Side-chain swaps in a nanobody against an ABM domain protein

The starting design is a 116-residue nanobody that sits side-on against its target, an ABM domain-containing protein from Pseudomonadota, touching it with both its framework and its third binding loop, CDR3.

Target sequence: MSDQVAFIVYLPAKPERFAETRERLLDVVHQMSAEPDFVNTWVHQLQDEPNTLVLYETWNCSKEDFIARHLSKPYRQQYEKLLPQLLASERRIEFLDVIESYPVRREV

Starting nanobody: QLQLVESGGGLVQAGGSLRLSCTASGSTGDMGWFRQGPGKEREFVAYINWDGTKKYYADSVKGRFTISRDNAKNTLYLQMNSLKSEDTAVYYCAAYDAELLRIYVWGKGTRVTVSS

Predicted starting complex, target first:
């Protein structure tokens, strides 16, 4: 229940669809950021593959809870429907266990 | 192509019970139940992983609904007890691709109507 899941998502956009892919991704991330389970997301562009967007996401729920509850959110529907047309190849996802985070937050 | 067919919907009084089934045309991984009430967005109801060891429920149904599966029969179940009028909806089963974080097959739905 109080588990965390972290993962990296690679989105290799078609060159001609990169700007649209980025726009639609950021709209979904904005809406995700209002969810109670949301911790953070860093959105990146790969330097060596500039049409590839990369997200590092952390959520305050288990992997299975994320899969069960968050994949079907209404604000994802259009994005998920369009994604096969926007990407040059299938997205890739790497699930991560957090070993440690830096800097360590110090509450005085 | 994987197909999902729901059954067991119908009219039931408030406080009553109903059992939904979802038969898959082949093996499935993680599965879920969703519902769409009149004029509402489709919402999550319940989830079960591939071997049935992990289950999750929406807060609105927790304690009243039970998800289960029989993999020998390729069948997913939803036992719905203590039904309320707000449970009135079309109920859909779904199959998950957990590695790609997506739902890849939806059933056509079965209607549940809870009368007062």
């Amino acid at each position: 229940m109080s588990d965390q899941v972290a993962f990296i998502v690679y989105l290799p956009a078609k060159p001609e669809r990169f700007a649209e892919t980025r726009e639609r991704l950021l709209d979904v991330v904005h809406q995700m950021s209002a969810e109670p389970d949301f911790v953070n997301t860093w959105v990146h562009q790969l330097q060596d593959e500039p049409n590839t967007l990369v997200l590092y996401e952390t959520w305050n729920c288990s992997k299975e809870d994320f899969i069960a509850r968050h994949l079907s959110k209404p604000y994802r529907q259009q994005y998920e429907k369009l994604l096969p047309q926007l990407l040059a190849s299938e997205r890739r996802i790497e699930f991560l266990d957090v070993i440690e985070s830096y800097p360590v937050r110090r509450e005085v | 192509q994987l197909q999902l067919v729901e059954s067991g919907g119908g009219l039931v009084q408030a406080g009553g019970s109903l059992r939904l089934s979802c038969t898959a045309s082949g093996s499935t991984g993680d599965m879920g139940w969703f519902r769409q009430g009149p004029g509402k967005e489709r919402e999550f109801v319940a989830y079960i992983n591939w071997d049935g060891t992990k289950k999750y429920y929406a807060d609105s149904v927790k304690g009243r609904f039970t998800i289960s599966r029989d993999n020998a029969k390729n069948t997913l179940y939803l036992q719905m007890n203590s039904l309320k009028s707000e449970d009135t909806a079309v109920y859909y089963c779904a199959a998950y691709d957990a590695e790609l974080l997506r739902i890849y097959v939806w059933g056509k739905g079965t209607r549940v109507t809870v009368s007062s």

Residues are numbered sequentially along each chain, with no antibody numbering scheme. The binder's F34, E41, F44, Y47, K54 and Y56 lie along a mostly helical stretch of the target, from S62 to P74. In CDR3, Y96 touches target I67, L101 rests among hydrophobic side chains, and L100 and R102 lie by target E90. All structures and verdicts on binding here come from computation, and none is measured. Each step alters the baseline, the best design so far.

The first step is A98F, at a binder alanine that only grazes target I67 and F95. The swap is predicted to impair binding severely. The model finds no reliable placement for the nanobody, perhaps because a phenyl ring needs more room than this spot offers. A98 stays.

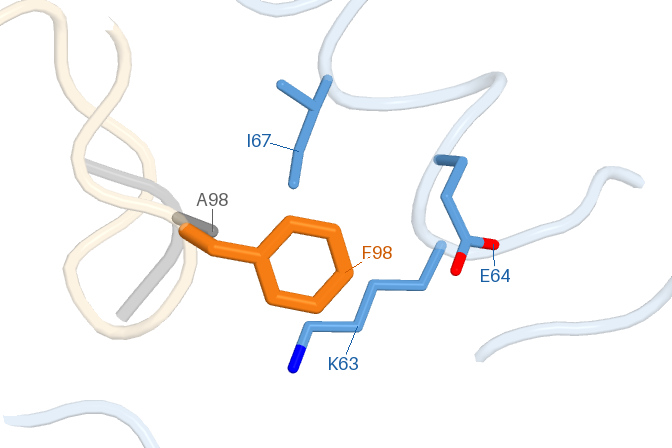
A98F beside target K63, E64 and I67, with the old side chain in gray, the new one in orange and target residues in blue. Each close-up shows one of several predicted models, with close polar atoms joined by dashes; the text goes by what most predictions agree on, which may be fewer bonds.

Y56K replaces a tyrosine that hydrogen-bonds to target S62 and lies against E64, D65 and A68. The variant comes out ahead in the prediction and becomes the baseline. The lysine still touches target D65 and A68 and forms a salt bridge with D65, so a positive charge probably suits this acidic patch. Elsewhere, binder Y47 reaches target I67, binder Y96 reaches target L71, and binder Y57 gains a backbone hydrogen bond with target R69.

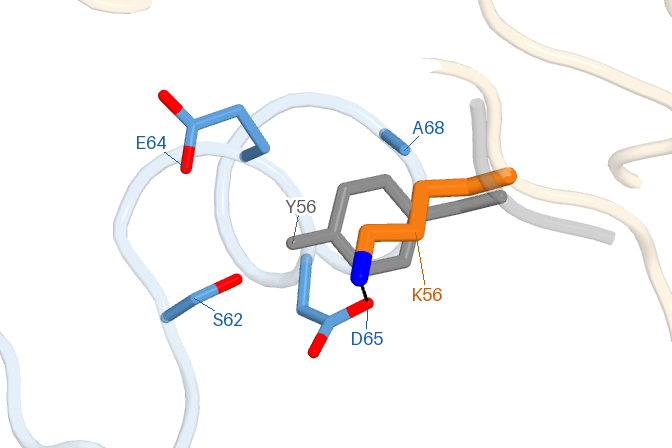
Y56K with target S62, E64, D65 and A68.

L100D changes a leucine that leans on target E90 and makes a backbone hydrogen bond with target R91. By the model, this design is far less likely to bind, and it is dropped. No dependable pose emerges. Lost packing or repulsion from target E90 could be responsible, though either may depend on the surrounding loop sequence.

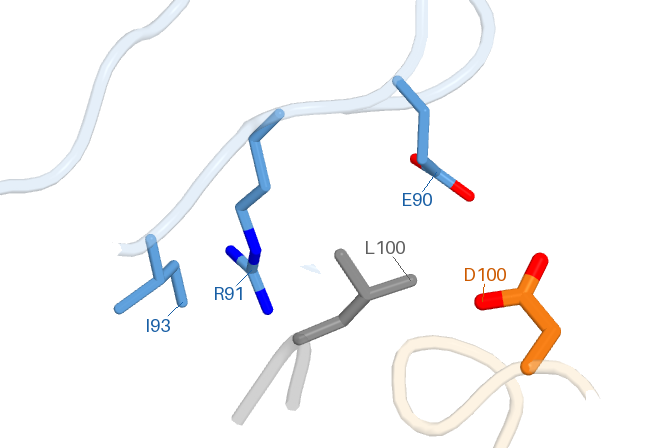
L100D overlaid on the baseline pose, near target E90, R91 and I93.

Next comes E99I, where the glutamate just brushes target I93 and F95. It falls far behind in the prediction, so E99 remains. The isoleucine only skims target I93, while binder Y96 loses target A68 and binder L101 loses target F7. A hydrophobic residue beside a hydrophobic patch need not pack well, and this one may shift the loop instead.

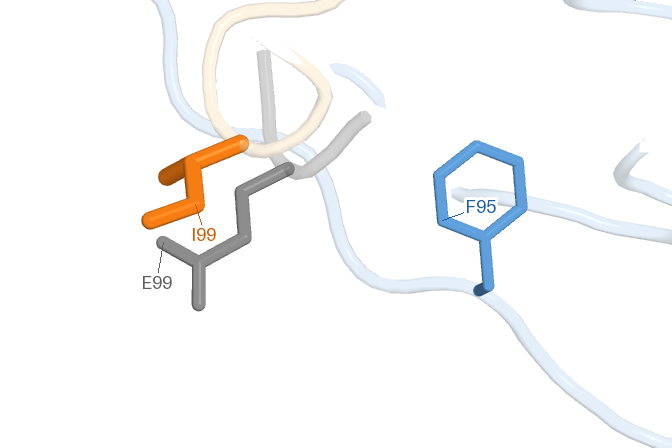
E99I next to target F95.

Y96F removes the hydroxyl from a ring that rests on target I67, A68 and L71. This is predicted to improve binding, and F96 joins the baseline. The phenylalanine keeps target I67 and L71 and gains no new partner, so the contacts alone do not explain the result. A wholly nonpolar ring may simply be easier to bury against these aliphatic side chains.

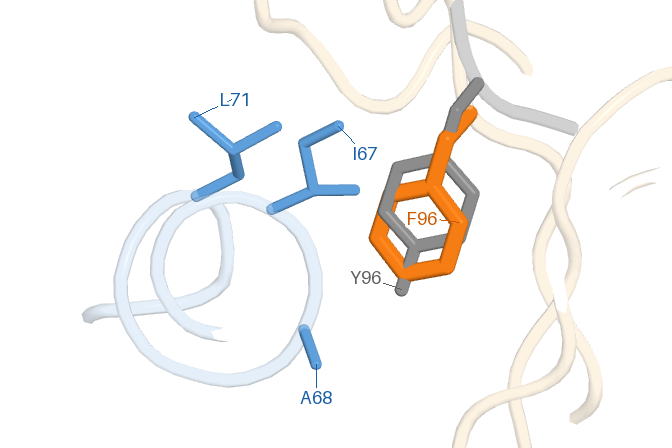
Y96F with target I67, A68 and L71.

L101I alters the leucine nestled among target F7, F66, I67, L71, I93 and F95, which also has a backbone hydrogen bond with target R91. Predicted binding suffers greatly, and the leucine is kept. The model cannot place the variant with confidence. The two side chains are isomers, which points to shape: isoleucine branches nearer the backbone and may fit this pocket poorly.

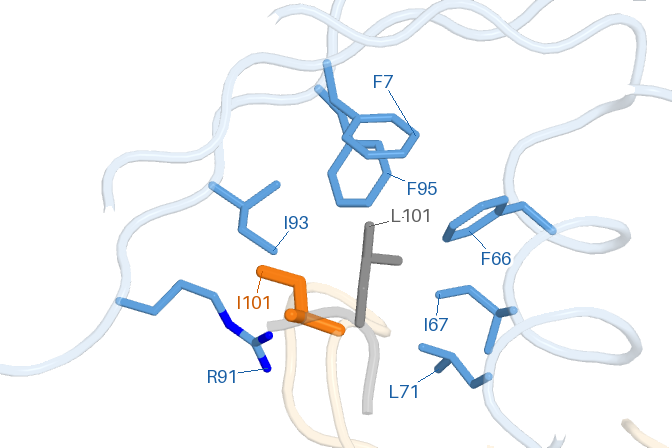
L101I among target F7, F66, I67, L71, R91, I93 and F95.

A98L returns to the alanine, now in faint contact with target K63, I67 and F95. The prediction puts it far behind the baseline, which stands. The leucine does settle against target I67, but the backbone hydrogen bond between binder Y57 and target R69 disappears. Together with A98F, this suggests that bulk here disturbs how the rest of the nanobody sits.

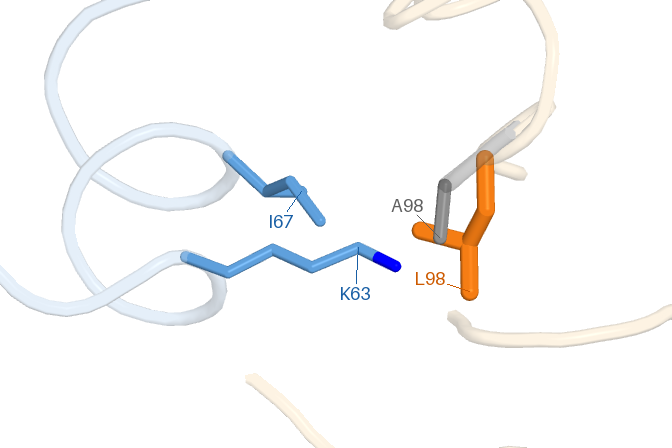
A98L beside target K63 and I67.

The next step combines F96N, L100Q, R102I and I103F. Beforehand, binder F96 touches target I67 and L71, L100 meets target E90 and R91, R102 forms a salt bridge with target E90 while lying near R91, and I103 rests on target L71 and S72. The combination is predicted to impair binding sharply and is discarded. It yields no trustworthy pose. Losing a nonpolar ring and a salt bridge could both matter, but no single swap can be blamed.

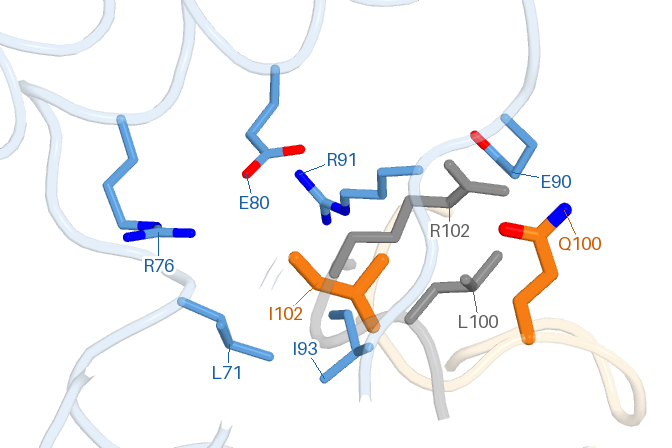
R102I and L100Q overlaid on the baseline pose, with target L71, R76, E80, E90, R91 and I93.

L101R puts arginine in place of the leucine that fills the pocket around target F7, F66 and F95. The model rates the variant much less likely to bind, and the baseline holds. Its placement is uncertain, but burying a long, charged side chain among nonpolar groups is probably costly.

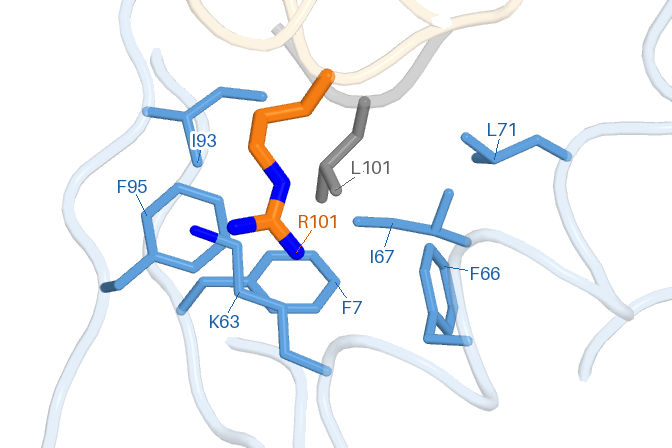
L101R overlaid on the baseline pose, among target F7, K63, F66, I67, L71, I93 and F95.

L101P swaps the same leucine, with its pocket contacts and its backbone bond to target R91, for proline. This comes out far behind in the prediction and is set aside. Again there is no reliable pose to inspect. Proline reaches less far, restricts the backbone and lacks an amide hydrogen, any of which could matter here.

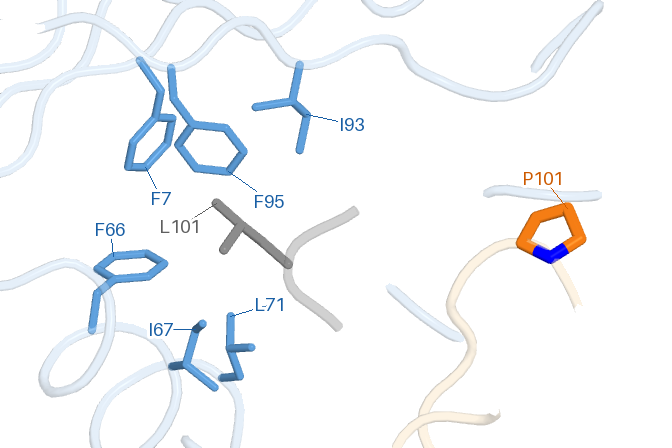
L101P overlaid on the baseline pose, among target F7, F66, I67, L71, I93 and F95.

Outside CDR3, Y47V shrinks a tyrosine that lies across target E64, I67 and A68. A large loss in binding is predicted, so Y47 stays. The valine makes no lasting contact with the target. Binder K54 loses its packing and salt bridge with target E64, and binder F44 loses target R69, although binder K56 picks up E64. The ring seems both to cover the helix and to help hold its neighbours against it.

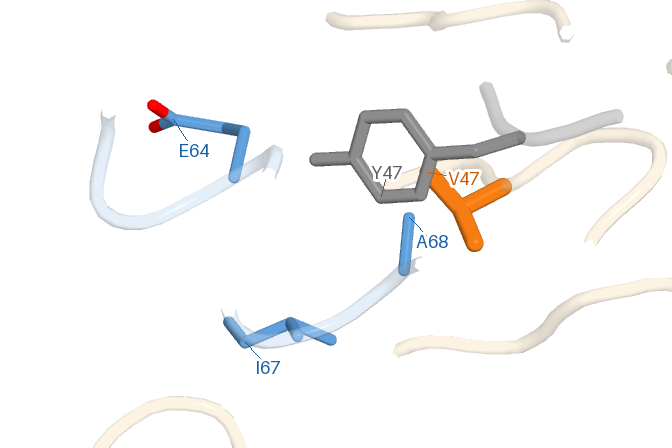
Y47V with target E64, I67 and A68.

Another step combines K56R, E99K, L100D and Y104L. In the baseline, binder K56 packs and pairs with target D65, E99 grazes target I93 and F95, L100 touches target E90 and bonds through the backbone with R91, and Y104 has no stable target contact. The set is predicted to improve binding, and all four swaps are carried forward.

R56 keeps the salt bridge with target D65, K99 remains a glancing contact, and L104 still has no steady partner. D100 keeps the backbone bond and adds a salt bridge with target R91. Meanwhile, binder E41 leaves target P74, and binder L101 loses target L71 and its backbone bond with R91. L100D alone is strongly disfavored in the earlier baseline, so its effect evidently depends on context. Perhaps E99K makes the aspartate tolerable by removing an adjacent negative charge, but no variant isolates that idea or the source of the gain.

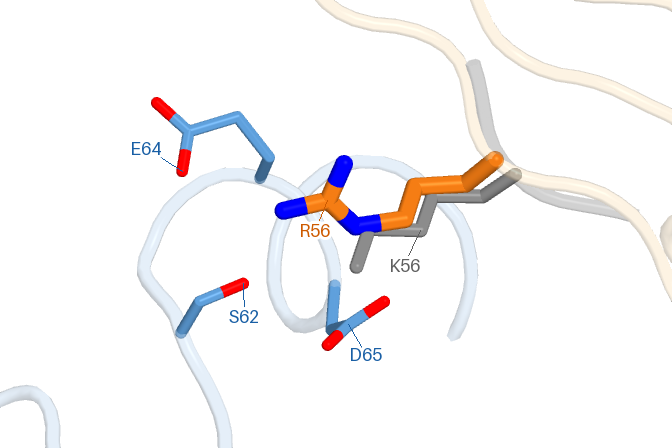
K56R beside target S62, E64 and D65.

K99A, D100S, L101V and R102S then arrive together. The old residues respectively brush target I93 and F95, pair with target R91, fill the hydrophobic pocket, and sit near the like charge of target R91. By the model, binding becomes far less likely, and none of the swaps is kept. The nanobody has no convincing placement. A cost from L101V would fit the other swaps at that position, but it cannot be separated from the loss of the charged side chains.

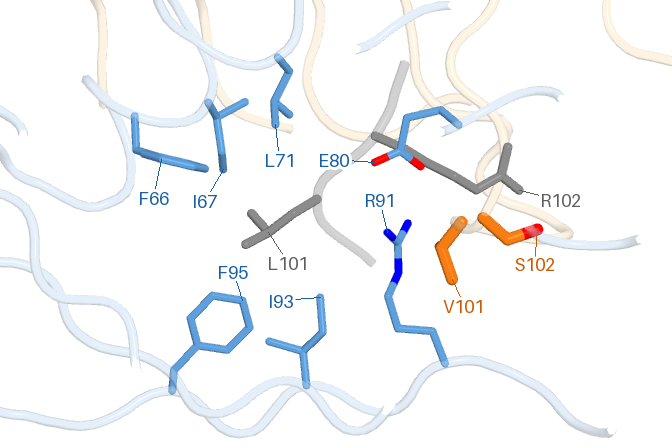
L101V and R102S overlaid on the baseline pose, with target F66, I67, L71, E80, R91, I93 and F95.

I103G removes a side chain that rests on target L71 and S72. The variant trails the baseline by a wide margin in the prediction, and I103 is retained. The model settles on no clear pose. Glycine offers no side chain for packing and probably loosens the loop as well.

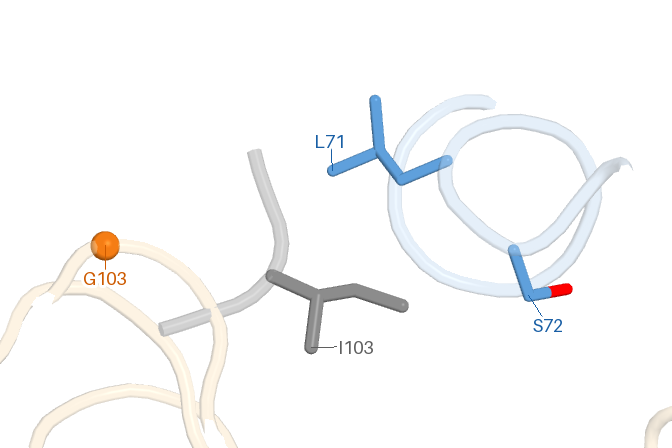
I103G overlaid on the baseline pose, beside target L71 and S72.

R102M replaces an arginine that lies close to the positive target R91 and, in this baseline, no longer pairs with target E90. The swap is predicted to impair binding greatly, so the arginine stays. Methionine makes only slight contact with target L71 and R91. Binder F44 and Y57 both lose target R69, and binder W106 loses its contact with target S72. Despite the apparent repulsion, arginine may help set the loop's orientation, though its own contacts do not show how.

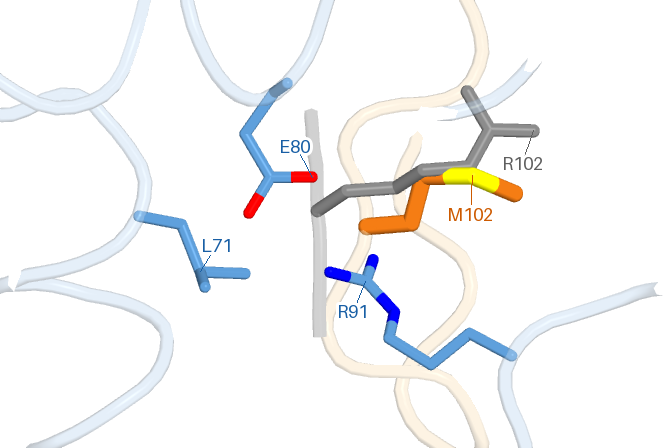
R102M with target L71, E80 and R91.

D100E lengthens the aspartate that holds target R91 through a salt bridge and a backbone hydrogen bond. It comes out behind in the prediction, and D100 remains. Glutamate keeps both interactions, so the local contacts leave the difference unexplained. Binder K62 now approaches the like-charged target R69, which may reflect an unfavorable shift in position.

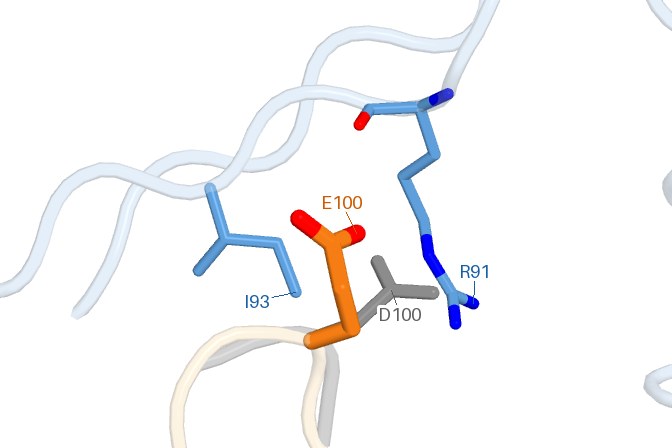
D100E next to target R91 and I93.

R56Y restores the starting tyrosine in place of the arginine paired with target D65. The model finds this design much less likely to bind, and R56 is kept. Tyrosine regains the hydrogen bond to target S62 and lies against E64 and D65, but the salt bridge is gone. Read alongside Y56K, this suggests that charge is worth more here than the ring's broader contact.

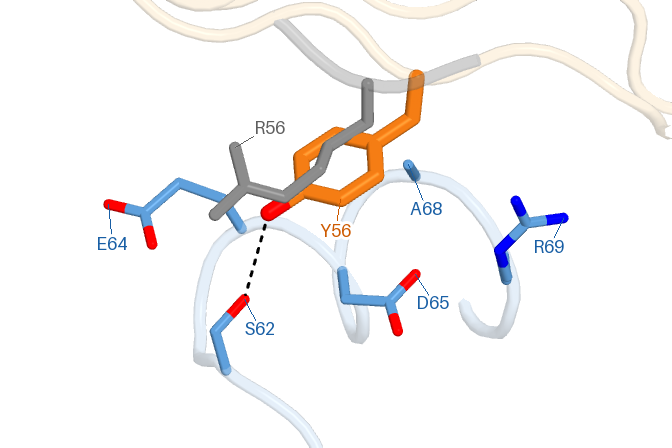
R56Y with target S62, E64, D65, A68 and R69.

K54E reverses the charge of a lysine that touches target E64 and forms a salt bridge with it. Predicted binding is essentially unchanged, and the baseline keeps K54. The glutamate still lies against target E64, without the bridge. That pairing apparently contributes little, perhaps because surrounding water screens the charges.

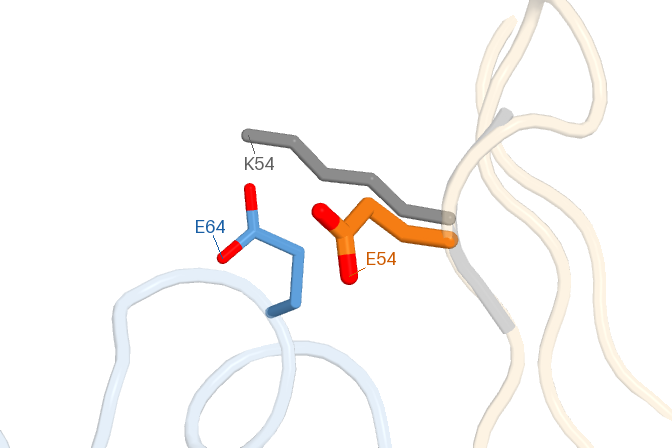
K54E beside target E64.

The best design overall is the one produced by the step combining K56R, E99K, L100D and Y104L. It differs from the start by Y56R, Y96F, E99K, L100D and Y104L, and it comes out far ahead of the start in the prediction, with a confidently modelled interface.

Final nanobody: QLQLVESGGGLVQAGGSLRLSCTASGSTGDMGWFRQGPGKEREFVAYINWDGTKKRYADSVKGRFTISRDNAKNTLYLQMNSLKSEDTAVYYCAAFDAKDLRILVWGKGTRVTVSS

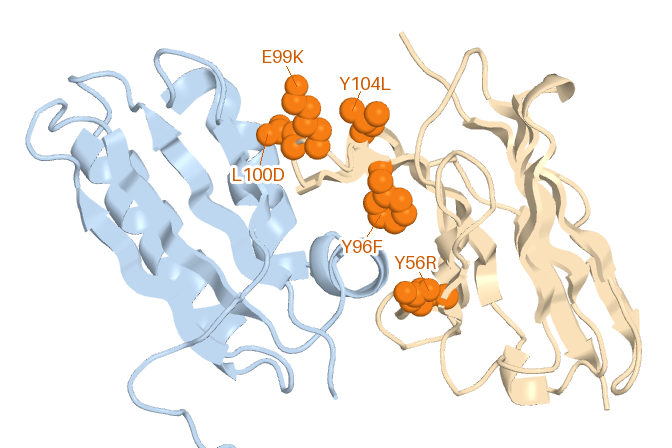
The whole final complex, with the target in pale blue, the binder in pale orange and the side chains that differ from the start as orange spheres.

Against this target, the predictions favor a closely fitted hydrophobic centre. Binder position 101 wants leucine in the pocket formed by target F7, F66, I67, I93 and F95. Around it, they favor phenylalanine at binder 96 against target I67 and L71, isoleucine at 103 against target L71 and S72, and tyrosine at 47 across target E64, I67 and A68. Binder F34, F44, Y57 and W106 also make contacts, but their preferences are untested.

At the edges, the predictions favor lysine or arginine at binder 56, facing target D65, and a retained arginine at 102, while the charge at 54 seems to matter little. Aspartate at binder 100 pairs with target R91 and is preferred to glutamate, but it is supported only in the company of R56, F96, K99 and L104. By the model, the things to avoid in the binder are bulk at 98, isoleucine at 99, methionine at 102, a much smaller side chain at 47 or 103, and replacing L101, even with something as similar as isoleucine.